The target was p063.

Target sequence: MNRIVASAVRYNGITFSMPAPARHSDILRPLYDLSETTAICCEQGFLTDTGEFLGRIGAKQLVKDMSQPTIRDTHRTELFSEDLW

Starting nanobody binder, numbered sequentially along the chain: QVQLVESGGGVVQPGRSLRLSCAASGSTSGIYAMGWYRQAPGKQRELVASIRSSSGSTNYADSVKGRFTISRDNSKNTMYLQMNSLKPEDTAVYYCYAFYDLSLVSGRGDMINYWGQGTQVTVSS

This is the structural model for those sequences.
Amino acid sequence: MNRIVASAVRYNGITFSMPAPARHSDILRPLYDLSETTAICCEQGFLTDTGEFLGRIGAKQLVKDMSQPTIRDTHRTELFSEDLW
Amino acid sequence: QVQLVESGGGVVQPGRSLRLSCAASGSTSGIYAMGWYRQAPGKQRELVASIRSSSGSTNYADSVKGRFTISRDNSKNTMYLQMNSLKPEDTAVYYCYAFYDLSLVSGRGDMINYWGQGTQVTVSS
Repeated sequence: MNRIVASAVRYNGITFSMPAPARHSDILRPLYDLSETTAICCEQGFLTDTGEFLGRIGAKQLVKDMSQPTIRDTHRTELFSEDLW
Repeated sequence: QVQLVESGGGVVQPGRSLRLSCAASGSTSGIYAMGWYRQAPGKQRELVASIRSSSGSTNYADSVKGRFTISRDNSKNTMYLQMNSLKPEDTAVYYCYAFYDLSLVSGRGDMINYWGQGTQVTVSS
């Protein structure tokens, strides 16, 4: 079964993630100190339980397709960590 | 929401100066950092300079150190880039950005990039 398990960002093929209940700011604040360009220019998304990175749009679709439980529906087409945890 | 408006671009001869401005409006208390990226035709967008909201710490690309100065006027919510000794390789569209931390204003844990529409700087004889 494929489901969202972590907040993640991806830059140049490298994924940085933190498991639930971490949010993107938990990743991005320290990432900014290490590399401003990585934090500013990365793609924000999520990691699945199979290790796949999905952007916010693809992750939203996966949550719908798999009927993964959510606690909020903040945006029509994009998933946010506040929707899950 | 934050809106960013750049101004001050133009066409200048090598060795001359320009000053770019970026006026931020809206909910600006969540801005974590601001700065400038530039993109020349056929090249990737690259960092020029940045300034941290809390500390005022600045960072510069090696190619502009000693020539460019970033500053911020907090009373006007405006950031400036003073560009001295301009070279043809500085020719690019310059984009103001703001890295916005929702956790500073709302308790939400996401961060948002805001970008201006860009201002053209052309250095040629």

All structures and binding changes described here were predicted by computation rather than measured.

## Mutant 1: Phe99Tyr

Phe99, in the binder's CDR3, lay against target Leu28, Tyr32, Ala39 and Ile40. Phe99Tyr was expected to raise affinity, and this mutant became the reference, the design on which further substitutions were made and judged. Tyrosine gave up the Leu28 contact but kept the others and hydrogen-bonded to the backbone of target Ala39. Its hydroxyl probably added a polar anchor while the ring preserved most of the packing.

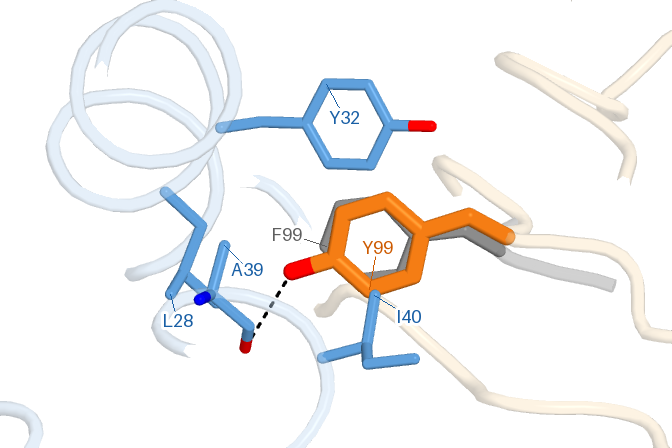
Phe99Tyr beside target Leu28, Tyr32, Ala39 and Ile40, with the old side chain gray, the new one orange and target residues blue. Dashes in these pictures mark polar contacts in a single prediction; the text follows the consensus of the predictions, so the two can differ.

## Mutant 2: Tyr32Lys

The binder's own Tyr32, in CDR1, rested on target Arg29 and Tyr32. For predicted binding, Tyr32Lys was very harmful, and it was discarded. Lysine found no stable partner, and the salt bridge from binder Arg52 to target Asp33 disappeared. A flexible, positive side chain was probably a poor replacement for a flat ring beside an arginine.

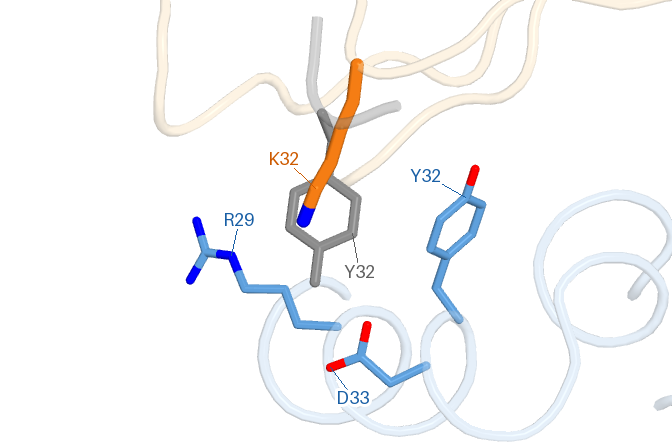
Tyr32Lys in the binder, with target Arg29, Tyr32 and Asp33.

## Mutant 3: Tyr99Trp

Binder Tyr99 touched target Tyr32, Ala39 and Ile40 and bonded to the Ala39 backbone. The prediction classed Tyr99Trp as affinity-reducing, so tyrosine stayed. Tryptophan reached all three residues and Leu28 as well, but lost the hydrogen bond. Extra ring surface apparently could not compensate for the hydroxyl.

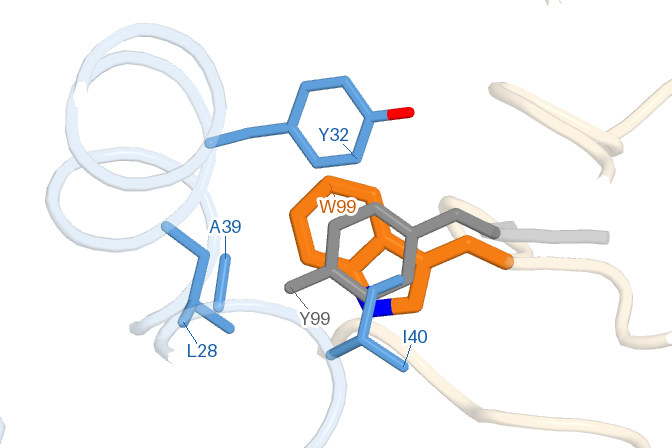
Tyr99Trp with target Leu28, Tyr32, Ala39 and Ile40.

## Mutant 4: Tyr99Leu

Tyr99Leu replaced the same binder ring, which sat among target Tyr32, Ala39 and Ile40, with a branched aliphatic group. It hurt modelled binding and was set aside. Leucine touched only Tyr32 and Ile40, losing both packing and hydrogen bonding at Ala39. Hydrophobicity alone seemed insufficient here.

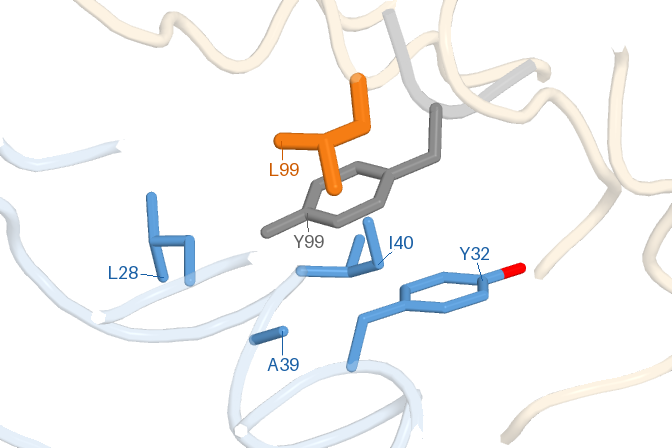
Tyr99Leu with target Leu28, Tyr32, Ala39 and Ile40.

## Mutant 5: Tyr32Leu

Leucine next replaced binder Tyr32, the CDR1 ring lying against target Arg29 and Tyr32. Tyr32Leu was expected to lower affinity sharply, and the reference stood. Like lysine, leucine made no lasting contact with the target. Because an uncharged replacement also fared badly, loss of the tyrosine, rather than added charge, was the likelier common cause.

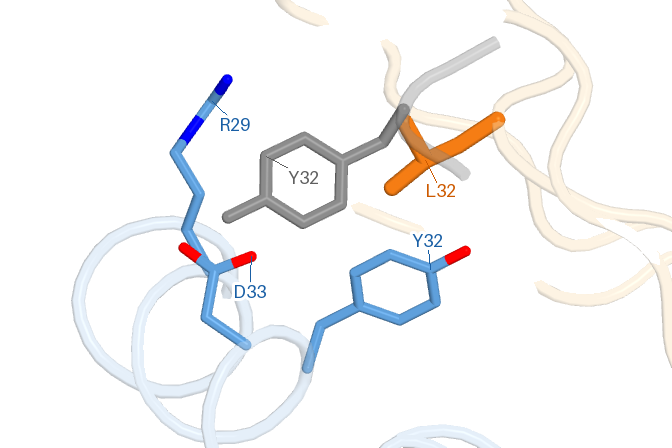
Tyr32Leu in the binder, with target Arg29, Tyr32 and Asp33.

## Mutant 6: Tyr97Ile

Binder Tyr97, at the base of CDR3, leaned on target Ile40. For computed binding, Tyr97Ile was detrimental, and it was not kept. Isoleucine still touched Ile40, so the contacts did not explain the loss. The broader ring may have covered this nonpolar surface better.

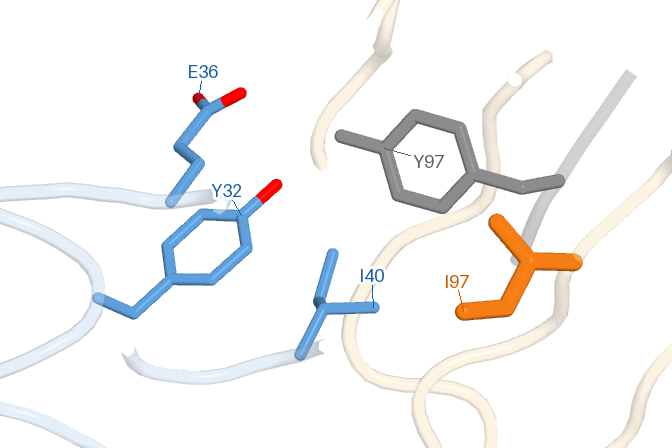
Tyr97Ile with target Tyr32, Glu36 and Ile40.

## Mutant 7: Ser54Ala

Ser54, in the binder's CDR2, had no persistent contact with the target. Ser54Ala was predicted to be affinity-enhancing and entered the reference. Alanine made no contact either, but nearby binder Arg52 gained a salt bridge to target Glu36. The benefit was presumably indirect, perhaps through a small adjustment of the loop.

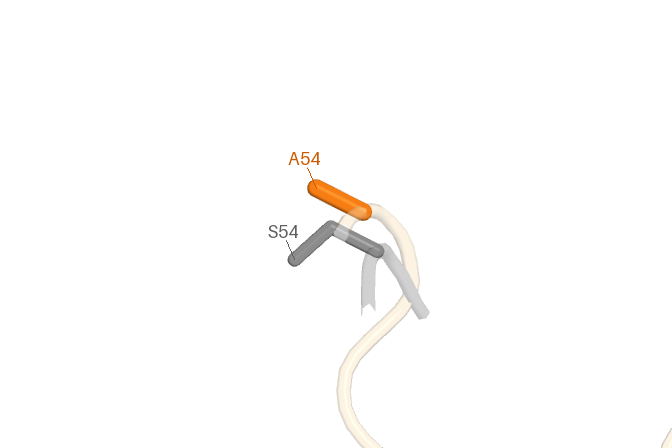
Ser54Ala, with no target residue close enough to be drawn.

## Mutant 8: Met111Leu

Met111, in the binder's CDR3, nestled against target Ser25 and Leu28, and its backbone hydrogen-bonded to target Gln44. When modelled, Met111Leu hurt binding severely, so methionine was retained. Leucine preserved all these contacts, although the distant bridge from binder Arg52 to target Glu36 was lost. The local contacts left the size of the penalty unexplained; possibly the site needed methionine's slender, unbranched shape.

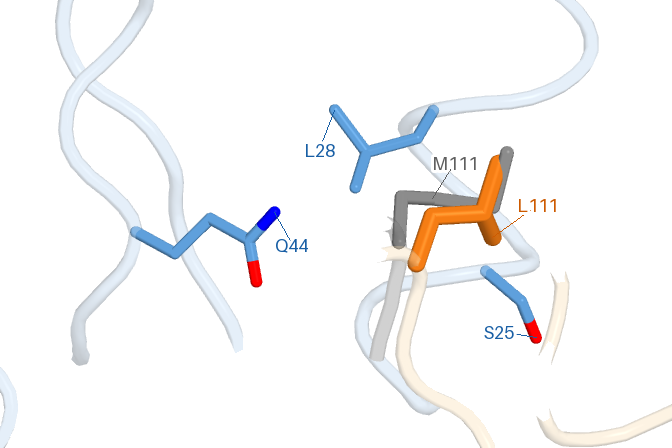
Met111Leu with target Ser25, Leu28 and Gln44.

## Mutant 9: Gly109Asn

Binder Gly109, also in CDR3, hydrogen-bonded to target Ser25 through its backbone. Gly109Asn was expected to weaken affinity greatly and was dropped. Asparagine touched target Arg23 and bonded to Ser25 through both backbone and side chain, but the bond between the two backbones was lost, as was the bridge from binder Arg52 to target Glu36. The neutral amide may have disturbed the loop without offering enough in return.

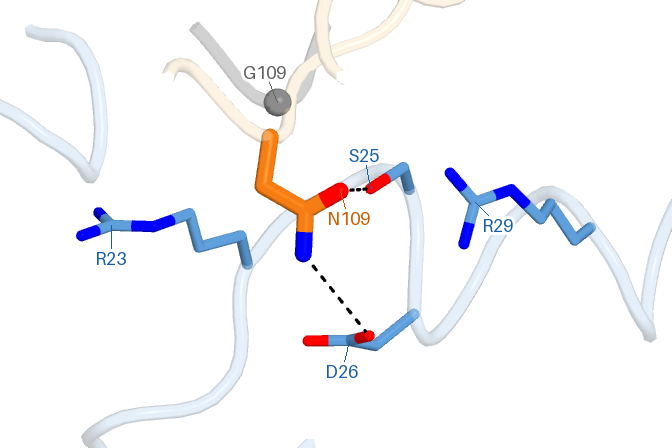
Gly109Asn with target Arg23, Ser25, Asp26 and Arg29.

## Mutant 10: Gly109Asp

Gly109Asp put a carboxylate at the same binder position, where glycine's backbone met target Ser25. For predicted binding it was beneficial, and the mutant became the reference. Aspartate packed against target Arg23 and His24 and accepted hydrogen bonds from the backbone of His24 and Ser25. It also bonded to the His24 and Ser81 side chains, while its own backbone engaged target Arg56 and Glu82.

Backbone NH groups at the start of a helix, where His24 and Ser25 lay, are good partners for a negative charge. This probably outweighed repulsion from nearby Glu82 and explained why aspartate fared so differently from the similarly sized asparagine.

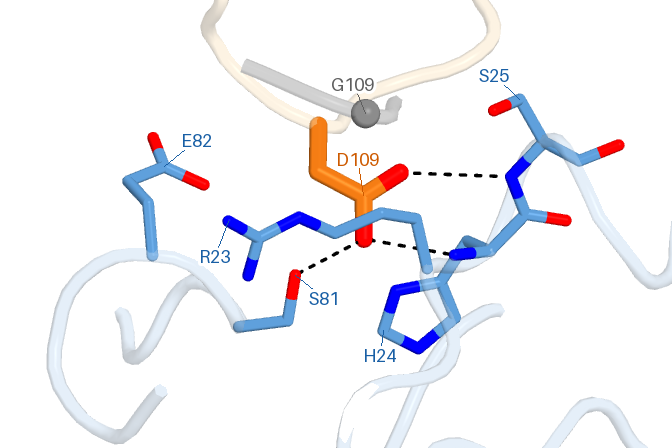
Gly109Asp with target Arg23, His24, Ser25, Ser81 and Glu82.

## Mutant 11: Leu104Thr

Leu104, in the binder's CDR3, only grazed target Arg29. Leu104Thr was classed as affinity-enhancing in the prediction and was carried forward. Threonine stayed just as peripheral. Elsewhere, binder Ser50 gained packing against target Glu36, while binder Arg108 lost a salt bridge to target Glu82. These shifts gave no clear explanation, although a small polar residue may have suited the interface edge.

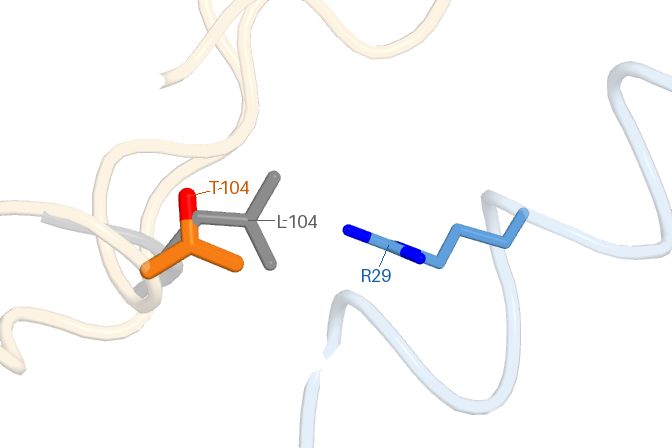
Leu104Thr with target Arg29.

## Mutant 12: Tyr99Met

In this reference, binder Tyr99 still packed against target Tyr32, Ala39 and Ile40, though without a steady hydrogen bond. On evaluation, Tyr99Met badly hurt predicted binding and was rejected. Methionine reached the same residues, but binder Tyr32 lost a hydrogen bond to target Asp33, and binder Leu47 and Ser50 no longer packed on target Glu36. The rigid ring may have helped to seat the surrounding interface.

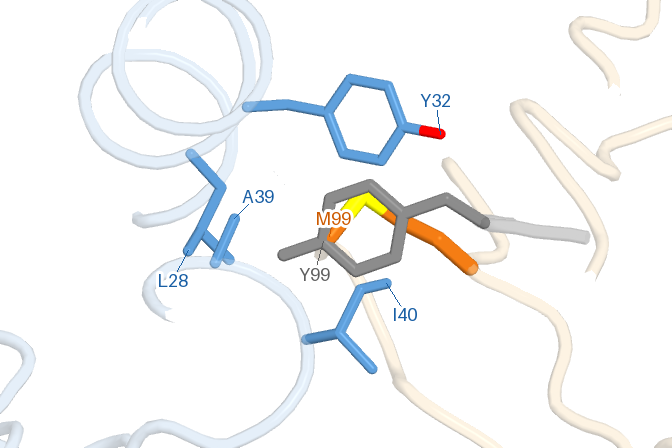
Tyr99Met with target Leu28, Tyr32, Ala39 and Ile40.

## Mutant 13: Asp110Ser

Asp110, in the binder's CDR3, formed a salt bridge with target Arg56, hydrogen-bonded to Gln44 and lay against Phe80. Asp110Ser was expected to leave affinity essentially intact, and the reference was unchanged. Serine merely brushed those residues, while binder Arg108 regained its bridge to target Glu82. Either this compensated, or aspartate's interactions had barely repaid the cost of shedding water.

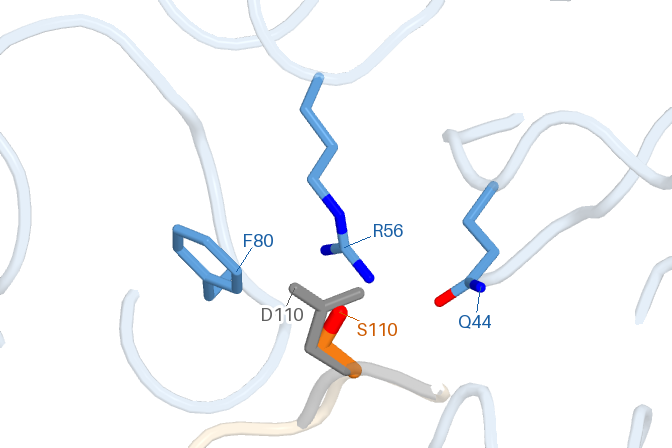
Asp110Ser with target Gln44, Arg56 and Phe80.

## Mutant 14: Tyr99Phe

Tyr99Phe removed the hydroxyl from the binder ring that touched target Tyr32, Ala39 and Ile40, restoring the original residue. For modelled binding it was harmful, so tyrosine remained. Phenylalanine kept those contacts and recovered the one with Leu28. The result again suggested that the hydroxyl mattered, although its bond to Ala39, no longer steady in the reference, was an uncertain explanation.

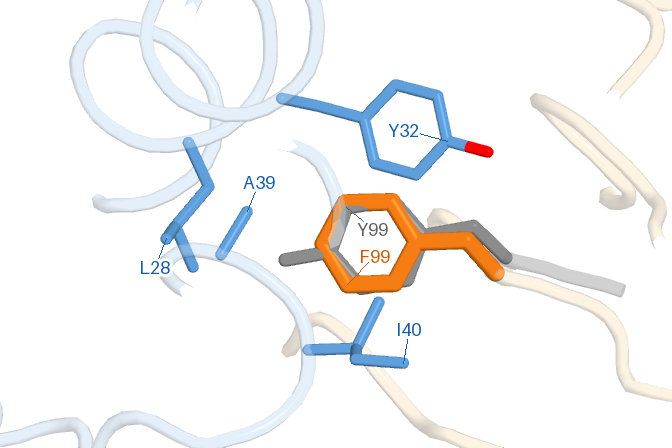
Tyr99Phe with target Leu28, Tyr32, Ala39 and Ile40.

## Mutant 15: Ser50Asp

Ser50, in the binder's CDR2, touched and hydrogen-bonded to target Glu36. Ser50Asp was predicted to be roughly affinity-neutral and was not adopted. Aspartate packed against target Tyr32 and Glu36 and moved the hydrogen bond to Tyr32. The added contact was probably offset by placing two negative charges close together.

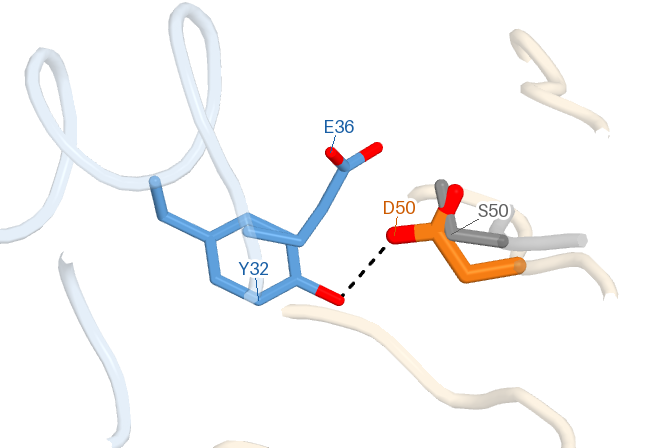
Ser50Asp with target Tyr32 and Glu36.

## Mutant 16: Tyr32His

Binder Tyr32 lay against target Arg29 and Tyr32 and, in this reference, hydrogen-bonded to Asp33. Tyr32His hurt computed binding greatly and was discarded. Histidine kept only the contact with target Tyr32. Its smaller ring apparently could not span the site, suggesting that aromatic character alone was not enough.

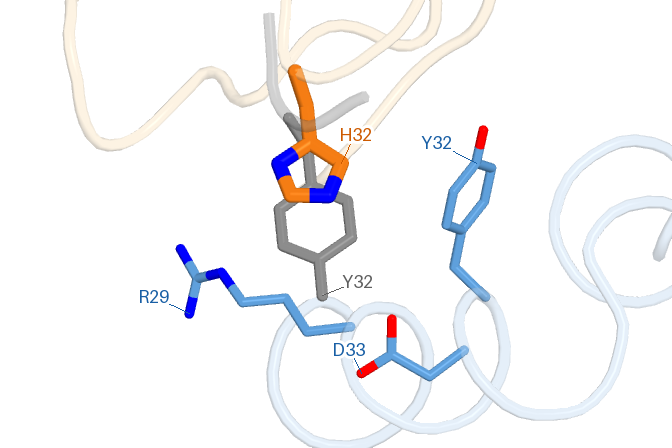
Tyr32His in the binder, with target Arg29, Tyr32 and Asp33.

## What the predictions favored

The best design was mutant 11, carrying Ser54Ala + Phe99Tyr + Leu104Thr + Gly109Asp. Its interface was modelled with confidence, and it was predicted to bind far better than the starting nanobody.

Final sequence: QVQLVESGGGVVQPGRSLRLSCAASGSTSGIYAMGWYRQAPGKQRELVASIRSASGSTNYADSVKGRFTISRDNSKNTMYLQMNSLKPEDTAVYYCYAYYDLSTVSGRDDMINYWGQGTQVTVSS

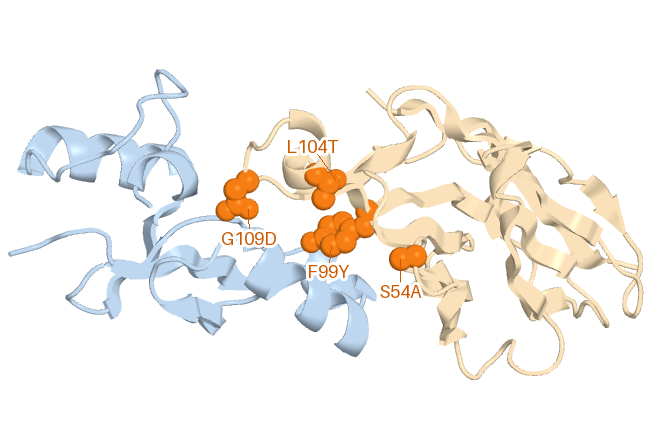
The final complex, with the target pale blue, the binder pale orange and the side chains that differ from the start as orange spheres.

Along the target's helical surface from Leu28 to Ile40, the predictions favored tyrosines: binder Tyr32 against target Arg29, Tyr32 and Asp33, Tyr99 against target Tyr32, Ala39 and Ile40, and Tyr97 against Ile40. They also favored unbranched Met111 against target Ser25 and Leu28, and a carboxylate at binder position 109 facing the backbone of target His24 and Ser25. Salt bridges from binder Arg52 to target Asp33 and Glu36, and from binder Asp101 to target Arg29, accompanied this core, but neither binder residue was varied.

At the binder's periphery, Ala54 and Thr104 were preferred for less certain reasons, while positions 50 and 110 each accepted either serine or aspartate. The substitutions to avoid, according to the predictions, were aliphatic residues in place of any of the three tyrosines, lysine or histidine at 32, phenylalanine or tryptophan at 99, asparagine at 109 and leucine at 111.